# Reading an antibody interface with a Dabb family protein

The target was a Dabb family protein from Sphingomonadaceae, and the binder was an antibody Fv. All structures and binding effects described here were computed, and none were measured.

Target sequence: MFVHIFAFKWKDAATAAHVDAAVRAVVAFRGVVDGLSDVFIGSNVSDNAPEYTTTAAMMFASRQAYDAYVVHPAHVALLDWLVPLIDPIELDFEAVIQDA

Starting heavy and light variable domains: VH: QVQLVQSGAEVKKPGSSVKVSCKASGGSIKIGSISWVRQAPGQGLEWMGWIFPKADVTNYAQKFQGRVIITADESSNTAYMELNSLKSEDTAVYYCAKLVINVERRRRSGYFFTLKIWGQGTMVTVSS VL: DIVLTQTPLSLPVSLGDQASISCRSSQSLLDSNGNSYLHWYLQKPGQSPKLLIYKVSNRESGVPDRFSGSGSGTDFTLKISRVEAEDLGVYFCSQSDDDYRYTFGAGTKLELK

Predicted complex (target, then binder):
Amino acid sequence: MFVHIFAFKWKDAATAAHVDAAVRAVVAFRGVVDGLSDVFIGSNVSDNAPEYTTTAAMMFASRQAYDAYVVHPAHVALLDWLVPLIDPIELDFEAVIQDA
Amino acid sequence: QVQLVQSGAEVKKPGSSVKVSCKASGGSIKIGSISWVRQAPGQGLEWMGWIFPKADVTNYAQKFQGRVIITADESSNTAYMELNSLKSEDTAVYYCAKLVINVERRRRSGYFFTLKIWGQGTMVTVSS
Amino acid sequence: DIVLTQTPLSLPVSLGDQASISCRSSQSLLDSNGNSYLHWYLQKPGQSPKLLIYKVSNRESGVPDRFSGSGSGTDFTLKISRVEAEDLGVYFCSQSDDDYRYTFGAGTKLELK
């Protein structure tokens, strides 16, 4: 299990419509990105980095599935318009799997 | 393969305006970004601004703020740069260039943009 | 604004020579992820600029391996190990920031002695 975590600071030019479009696009990856099992995206409620108002976690079956997502046309299409509006951070890791 | 073809050379009088077109083929103008860069005769390159058409966001160099308007029209697959209140020092070749996403699987950054695809340039001469 | 200073402005060479072009930035270009968005372009007479090197040292597709870029922080270098006739022209360094705004160096003309 490979986990891709990201969060955005939105630049001044970003509108509520841009935020909504980004959230919908990320949620829609579940239907089109192979090896993506779960997507969680929402508003940051933490006091410790409040400027990162949108935060997300994406669960991939493998590192290879994540690597394919990076170049996936749906991801690239999102980046083509999103990038000038955000200042992102990313935290990615191979999950430690525990026997329940 | 995306290609950018610009409108022809123009001769303008001081105080007038020019609108240069940049038509995309082999891809959509709305994908990514279009930048405009100019080069006065015998001089270096000067970035003027960009548009990200899908986000409908523009960004202009401070020197051109208030004089330049960059637009894109999806129906004609064409970007435009309009420069107002022309002066003789605006005599230059004007290039459109596509800011192309580069996606890397390396651990630092998965993507970045470069000015990779350039139009052929449009000579604008401002003379008395 | 970031200023890029290229040296030399003119570099006369013989074919087969090694050539070295310097680009110095008024501010460090190193970001928190260890990237520097410093690029090199070649412009031949009557042509549009062509991207040669991106992010300091990465060759664009189709660029011969005789071109190499290096540097960090404020000091960057483009080297050509063996100059060929098709390498003649004007070389520009450029930088891009977090808003994808660009600045360019003044250029270095690589020309025959």

Numbering runs sequentially along each chain. Binder residues are marked heavy or light.

The starting design sat mainly against the target's helices. In CDR-H2, heavy W50 and F52 rested on target P84, heavy K54 and A55 met target W81, and the heavy A55 backbone hydrogen-bonded to target H18. CDR-H3 covered a nonpolar patch: heavy V103 lay against target V70 and V71, while heavy I101, Y111 and F113 shared target L79 and V83. In CDR-L3, light Y100 also touched target V83, and light D98 and D99 held target K11, on a strand, through a backbone hydrogen bond and a salt bridge respectively.

Each round was compared with the baseline, the best design up to that point.

## Round 1

Heavy K54→S + heavy V103→D was predicted to destabilize the complex severely, and no reliable pose emerged. Serine lacks the long chain that lysine had laid against target W81, while aspartate would bring a charge to nonpolar target V70 and V71. Either could have been costly.

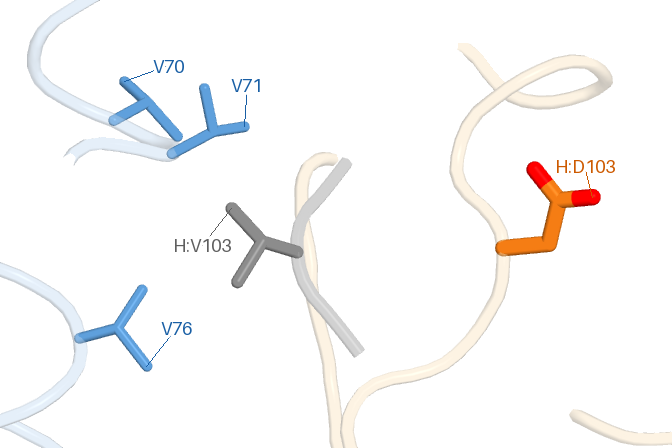
Heavy V103→D, laid onto the earlier design's pose, near target V70, V71 and V76, with the old side chain gray, the new orange and target residues blue. Each close-up shows one of several predicted models, with close polar atoms joined by dashes; the description keeps to bonds found in a majority of the models.

## Round 2

Heavy I31→K + heavy G32→Y + heavy A55→R was computed to be highly unfavorable, leaving the binding geometry uncertain. The first two positions, in CDR-H1, had only grazed target D80. Heavy A55 had sat against target H18 and W81, where arginine may have been too large.

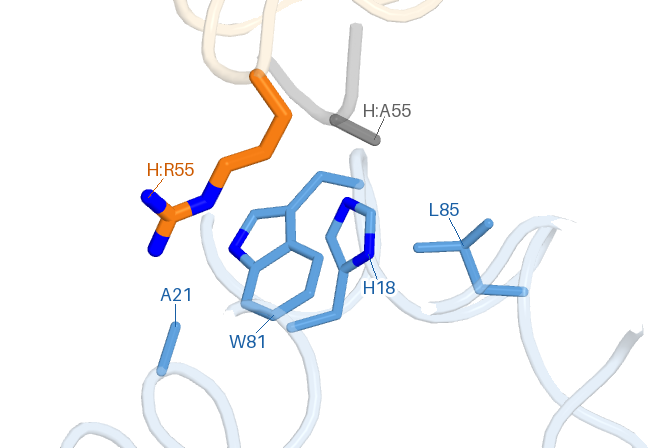
Heavy A55→R with target H18, A21, W81 and L85.

## Round 3

Heavy G32→D + heavy A55→V + heavy F113→Y was expected to reduce affinity. The valine kept the backbone bond to target H18 and packed against that residue too. The tyrosine stayed on target V83 and added a hydrogen bond to the target D80 backbone. However, the new aspartate lay near the negative charge of target D80, and repulsion may have outweighed those gains.

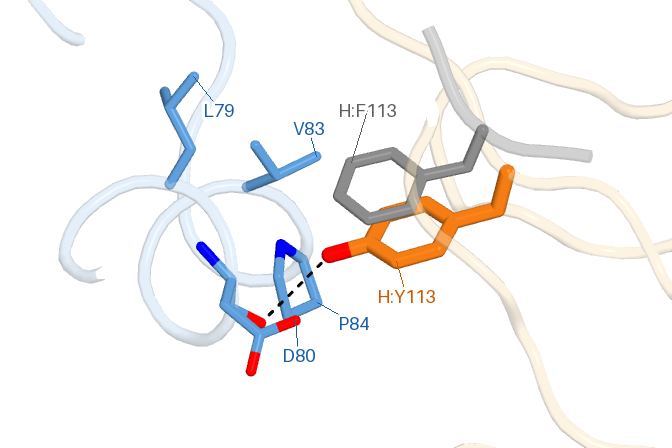
Heavy F113→Y with target L79, D80, V83 and P84.

## Round 4

Heavy K54→G + heavy V57→A + light D98→K was computed to be unfavorable, with no dependable pose. Glycine removed the side chain that had met target W81, alanine shortened one that skimmed target A13, H18 and L85, and lysine reversed a charge near target K11. Their separate effects were unresolved.

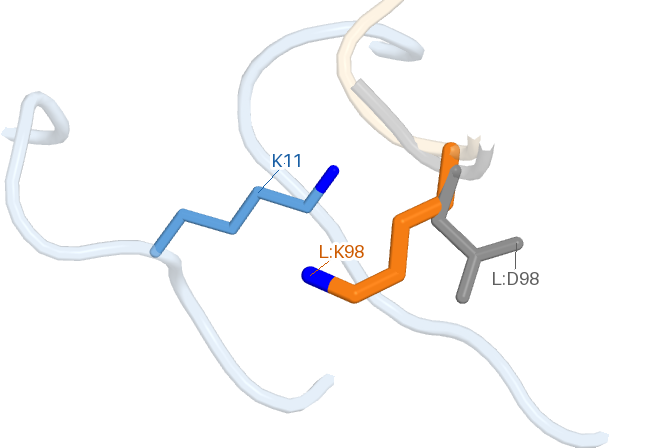
Light D98→K with target K11.

## Round 5

Heavy I101→L + heavy S109→N + light Y100→Q was predicted to stabilize the complex and became the baseline. Leucine, branching farther from the backbone than isoleucine, reached target V76 as well as L79, plausibly fitting this nonpolar surface better. The asparagine brushed target E90, where serine had made no lasting contact. The glutamine retained little of the tyrosine's packing on target V83, so that ring appeared dispensable.

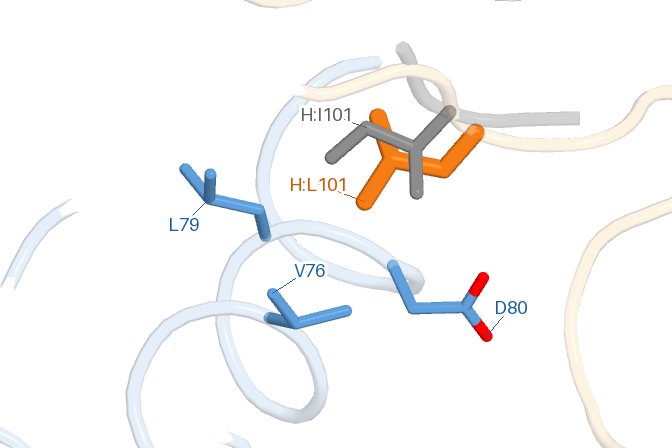
Heavy I101→L with target V76, L79 and D80.

## Round 6

For heavy R105→N + heavy R106→K + heavy F113→L, all in CDR-H3, the expectation was reduced affinity. Heavy 105 still touched target D67, and heavy 106 still had no stable partner. Leucine kept target V83 but lost the phenylalanine's contact with target D80. That smaller footprint may have mattered, although heavy V103 gained packing on target V71.

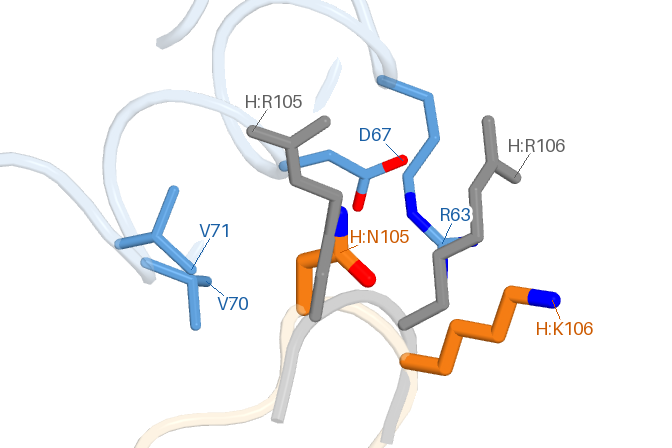
Heavy R105→N + heavy R106→K with target R63, D67, V70 and V71.

## Round 7

Heavy L101→Y + light D99→N was predicted to be strongly destabilizing, and the binder could not be placed with confidence. Tyrosine may have crowded the space leucine filled against target V76 and L79. Neutral asparagine could not preserve the salt bridge to target K11.

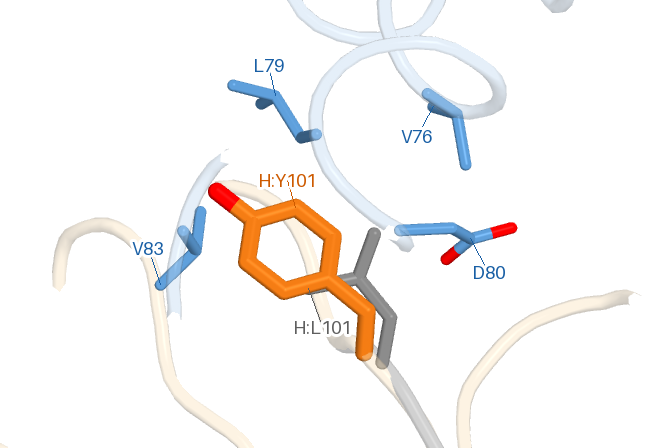
Heavy L101→Y with target V76, L79, D80 and V83.

## Round 8

Heavy G32→I + heavy F52→Y + light D99→S was expected to reduce affinity sharply, again without a trustworthy pose. The glycine backbone had hydrogen-bonded to target D80 in this baseline, and a branched side chain might disturb that approach. Tyrosine added a hydroxyl to the ring on target P84, while serine removed the charge paired with target K11.

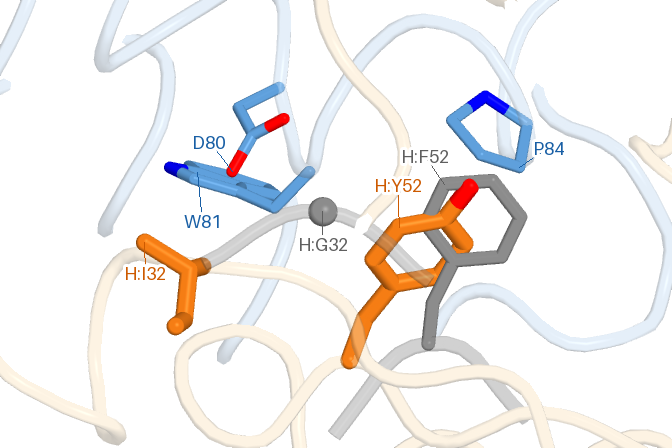
Heavy F52→Y + heavy G32→I with target D80, W81 and P84.

## Round 9

Heavy G32→R + light D99→L was computed to be unfavorable. Despite its opposite charge, arginine merely packed against target D80, and the backbone hydrogen bond disappeared. Leucine likewise touched target K11 without replacing the salt bridge. Heavy Y111 gained target H75, but heavy W50 lost target P84. Simple contact was apparently a poor substitute for the polar bonds.

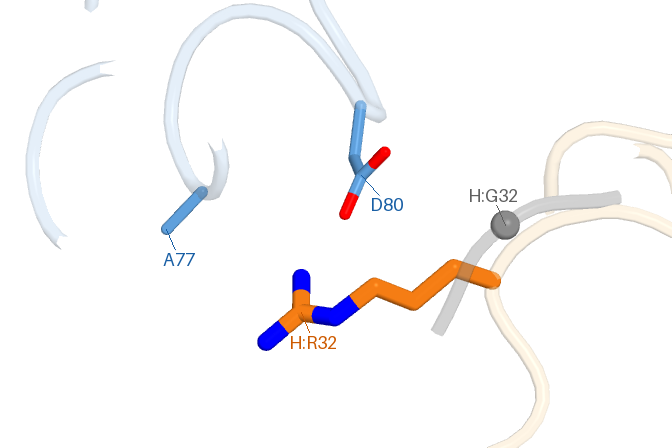
Heavy G32→R with target A77 and D80.

## Round 10

Heavy R105→A + heavy R107→P + heavy N109→H was expected to enhance affinity, and all three were carried forward. Alanine kept target D67 and added V70. Histidine hydrogen-bonded to target Y66 and E90 and also packed on V70. Proline only grazed target R63, though it may have stiffened CDR-H3. Elsewhere, heavy A55 gained target L85, while heavy R106 came near the like-charged target R63. Broader coverage around target V70 was a plausible source of the gain.

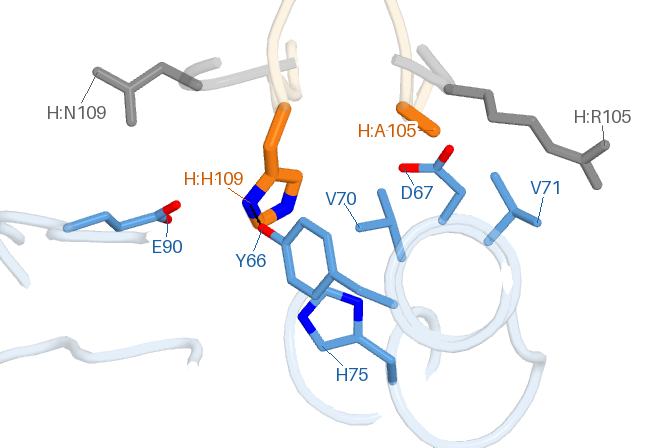
Heavy R105→A + heavy N109→H with target Y66, D67, V70, V71, H75 and E90.

## Round 11

A large destabilization was predicted for heavy V57→P + heavy H109→N. Asparagine touched target Y66 but lost both hydrogen bonds and the packing on target V70. Proline exchanged target A13 for L85, and nearby heavy A55 lost its hold on target H18, W81 and L85. Proline's constrained backbone may have distorted CDR-H2, so both loops could have contributed.

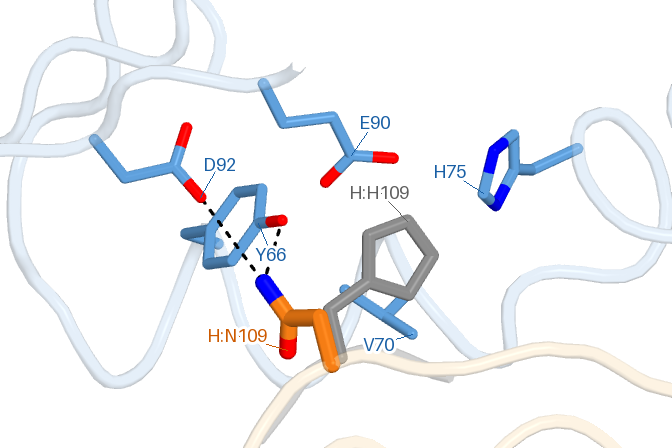
Heavy H109→N with target Y66, V70, H75, E90 and D92.

## Round 12

Heavy H109→S + light S96→I was computed to be favorable and gave the next baseline. The restored serine hydrogen-bonded to target Y66 and packed against Y66 and V70, suggesting that the histidine's bond to target E90 was unnecessary. Light 96, in CDR-L3, had no persistent target contact before or after, and heavy A55 lost target L85. The contacts did not explain the improvement.

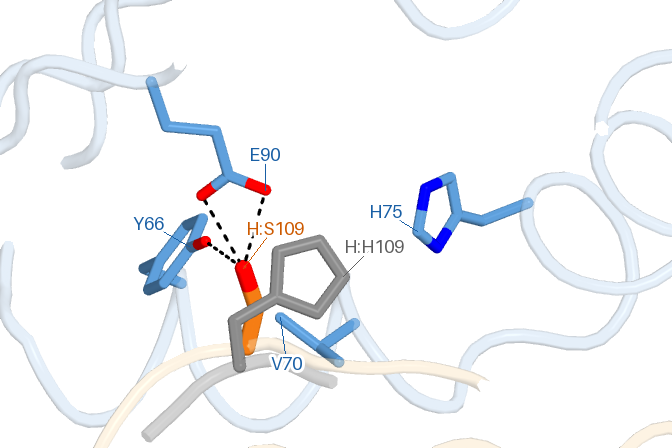
Heavy H109→S with target Y66, V70, H75 and E90.

## Round 13

Heavy S33→G + light D98→K was predicted to stabilize the complex, and the pair was kept. Heavy 33, in CDR-H1, stayed clear of the target, while heavy A55 regained target L85. Light 98 kept its bond to target K11 despite the charge reversal, as a backbone interaction can. The lysine's success here suggested that its companions caused the loss in round 4, although the baseline had since changed.

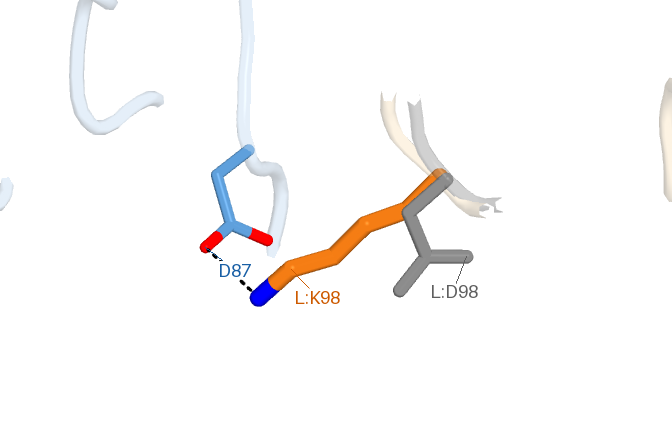
Light D98→K with target D87.

## Round 14

Heavy G32→L + heavy Y111→T was computed to be very unfavorable. Leucine lost the glycine's faint contact with target D80, and threonine scarcely reached target L79 and V83, which tyrosine had covered. Heavy L101 and V103 gained some packing, but heavy S109 lost target Y66 and V70. The large ring may have supported the surrounding loop as well.

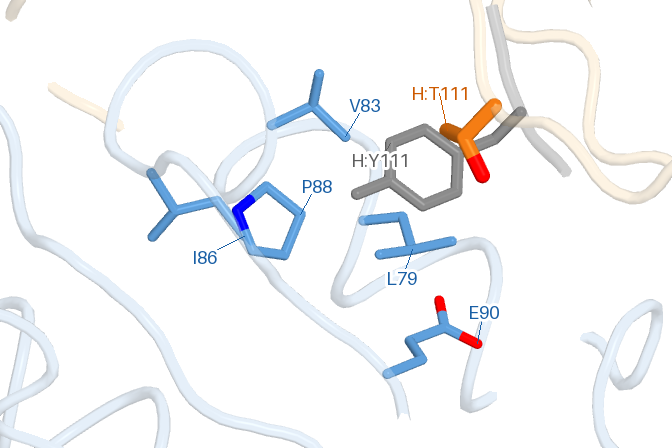
Heavy Y111→T with target L79, V83, I86, P88 and E90.

## Round 15

Heavy V57→L + heavy L101→V + heavy Y111→I was expected to reduce affinity greatly. Heavy 57 kept target L85 and traded A13 for P84. The shorter heavy 101 lost target L79, and heavy 111 lost target V83. Contacts with target W81 and D67 and the hydrogen bond to Y66 also lapsed. Staying nonpolar was apparently insufficient without the original size and shape.

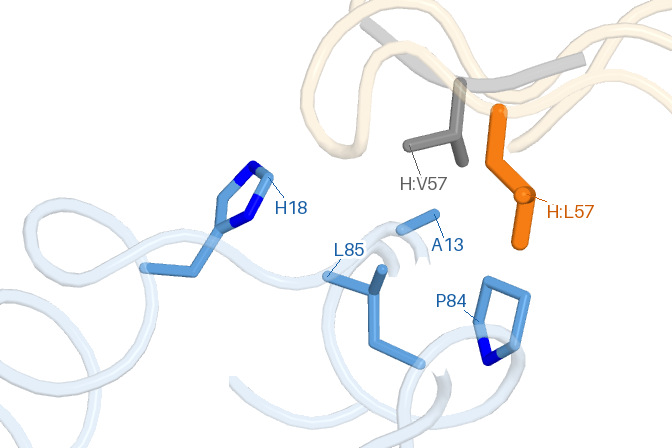
Heavy V57→L with target A13, H18, P84 and L85.

## Round 16

Heavy E104→D + heavy Y111→E was predicted to destabilize the complex substantially. Heavy 104 only skimmed target V70 in either form. Glutamate at heavy 111 lost target V83 and set a charge against nonpolar L79, making it the likelier cause. The binder shifted, shedding contacts with target V70, P84 and L85.

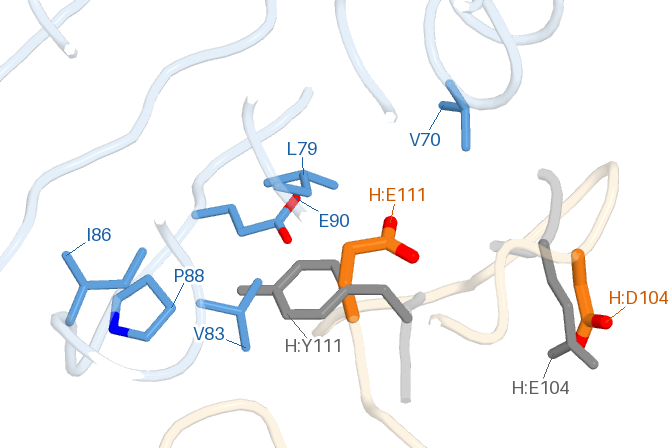
Heavy Y111→E + heavy E104→D with target V70, L79, V83, I86, P88 and E90.

## Round 17

Heavy V57→A + heavy A105→V was expected to leave affinity about unchanged, and the baseline stood. Alanine loosened the contact with target A13 and L85, while valine kept target D67 and V70. Heavy V103 lost target V76, and light K98 approached the positive target K11. Both substitutions seemed tolerated, though opposing effects could have canceled.

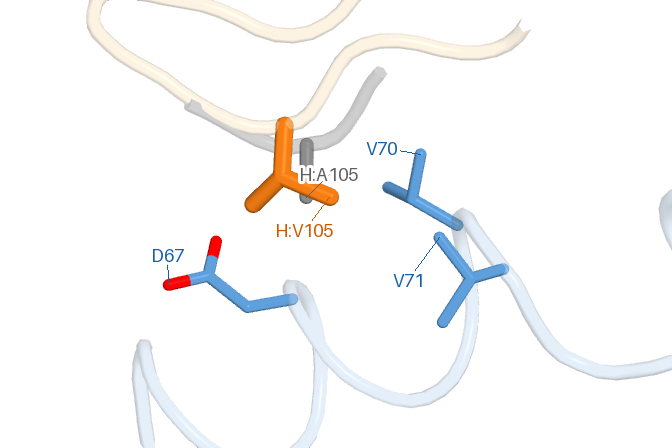
Heavy A105→V with target D67, V70 and V71.

## The final design

The best design came from round 13 and was predicted to bind far more strongly than the start, with a confidently modelled interface. It carried heavy S33→G + I101→L + R105→A + R107→P and light S96→I + D98→K + Y100→Q.

Final sequences: VH: QVQLVQSGAEVKKPGSSVKVSCKASGGSIKIGGISWVRQAPGQGLEWMGWIFPKADVTNYAQKFQGRVIITADESSNTAYMELNSLKSEDTAVYYCAKLVLNVEARPRSGYFFTLKIWGQGTMVTVSS VL: DIVLTQTPLSLPVSLGDQASISCRSSQSLLDSNGNSYLHWYLQKPGQSPKLLIYKVSNRESGVPDRFSGSGSGTDFTLKISRVEAEDLGVYFCSQIDKDQRYTFGAGTKLELK

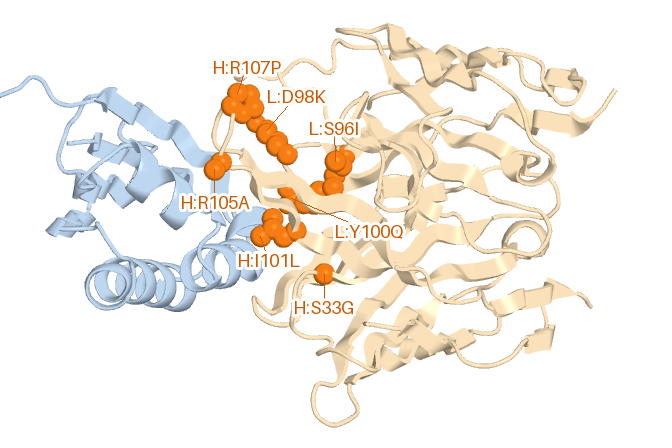
The whole final complex, with the target pale blue, the binder pale orange and side chains that differ from the start as orange spheres.

## What the target wants

Because changes always came in groups, preferences at single positions remain inferences.

The predictions favored nonpolar coverage of target V70, V71, V76, L79 and V83, using leucine at heavy 101, valine at heavy 103, tyrosine at heavy 111 and phenylalanine at heavy 113. Small residues suited the edge: alanine or valine at heavy 105, and serine at heavy 109 to hydrogen-bond with target Y66.

They also favored keeping heavy W50 and F52 on target P84, heavy K54 on target W81, and a small heavy A55 with its backbone bonded to target H18. At target K11, the preferred partner was the acidic light D99, whereas light 98 bound through its backbone and accepted either charge.

Every variant that replaced heavy G32, heavy Y111 or light D99 was computed to be unfavorable. The predictions likewise argued against acidic side chains on the nonpolar patch or beside target D80, bulk at heavy 55, and proline at heavy 57.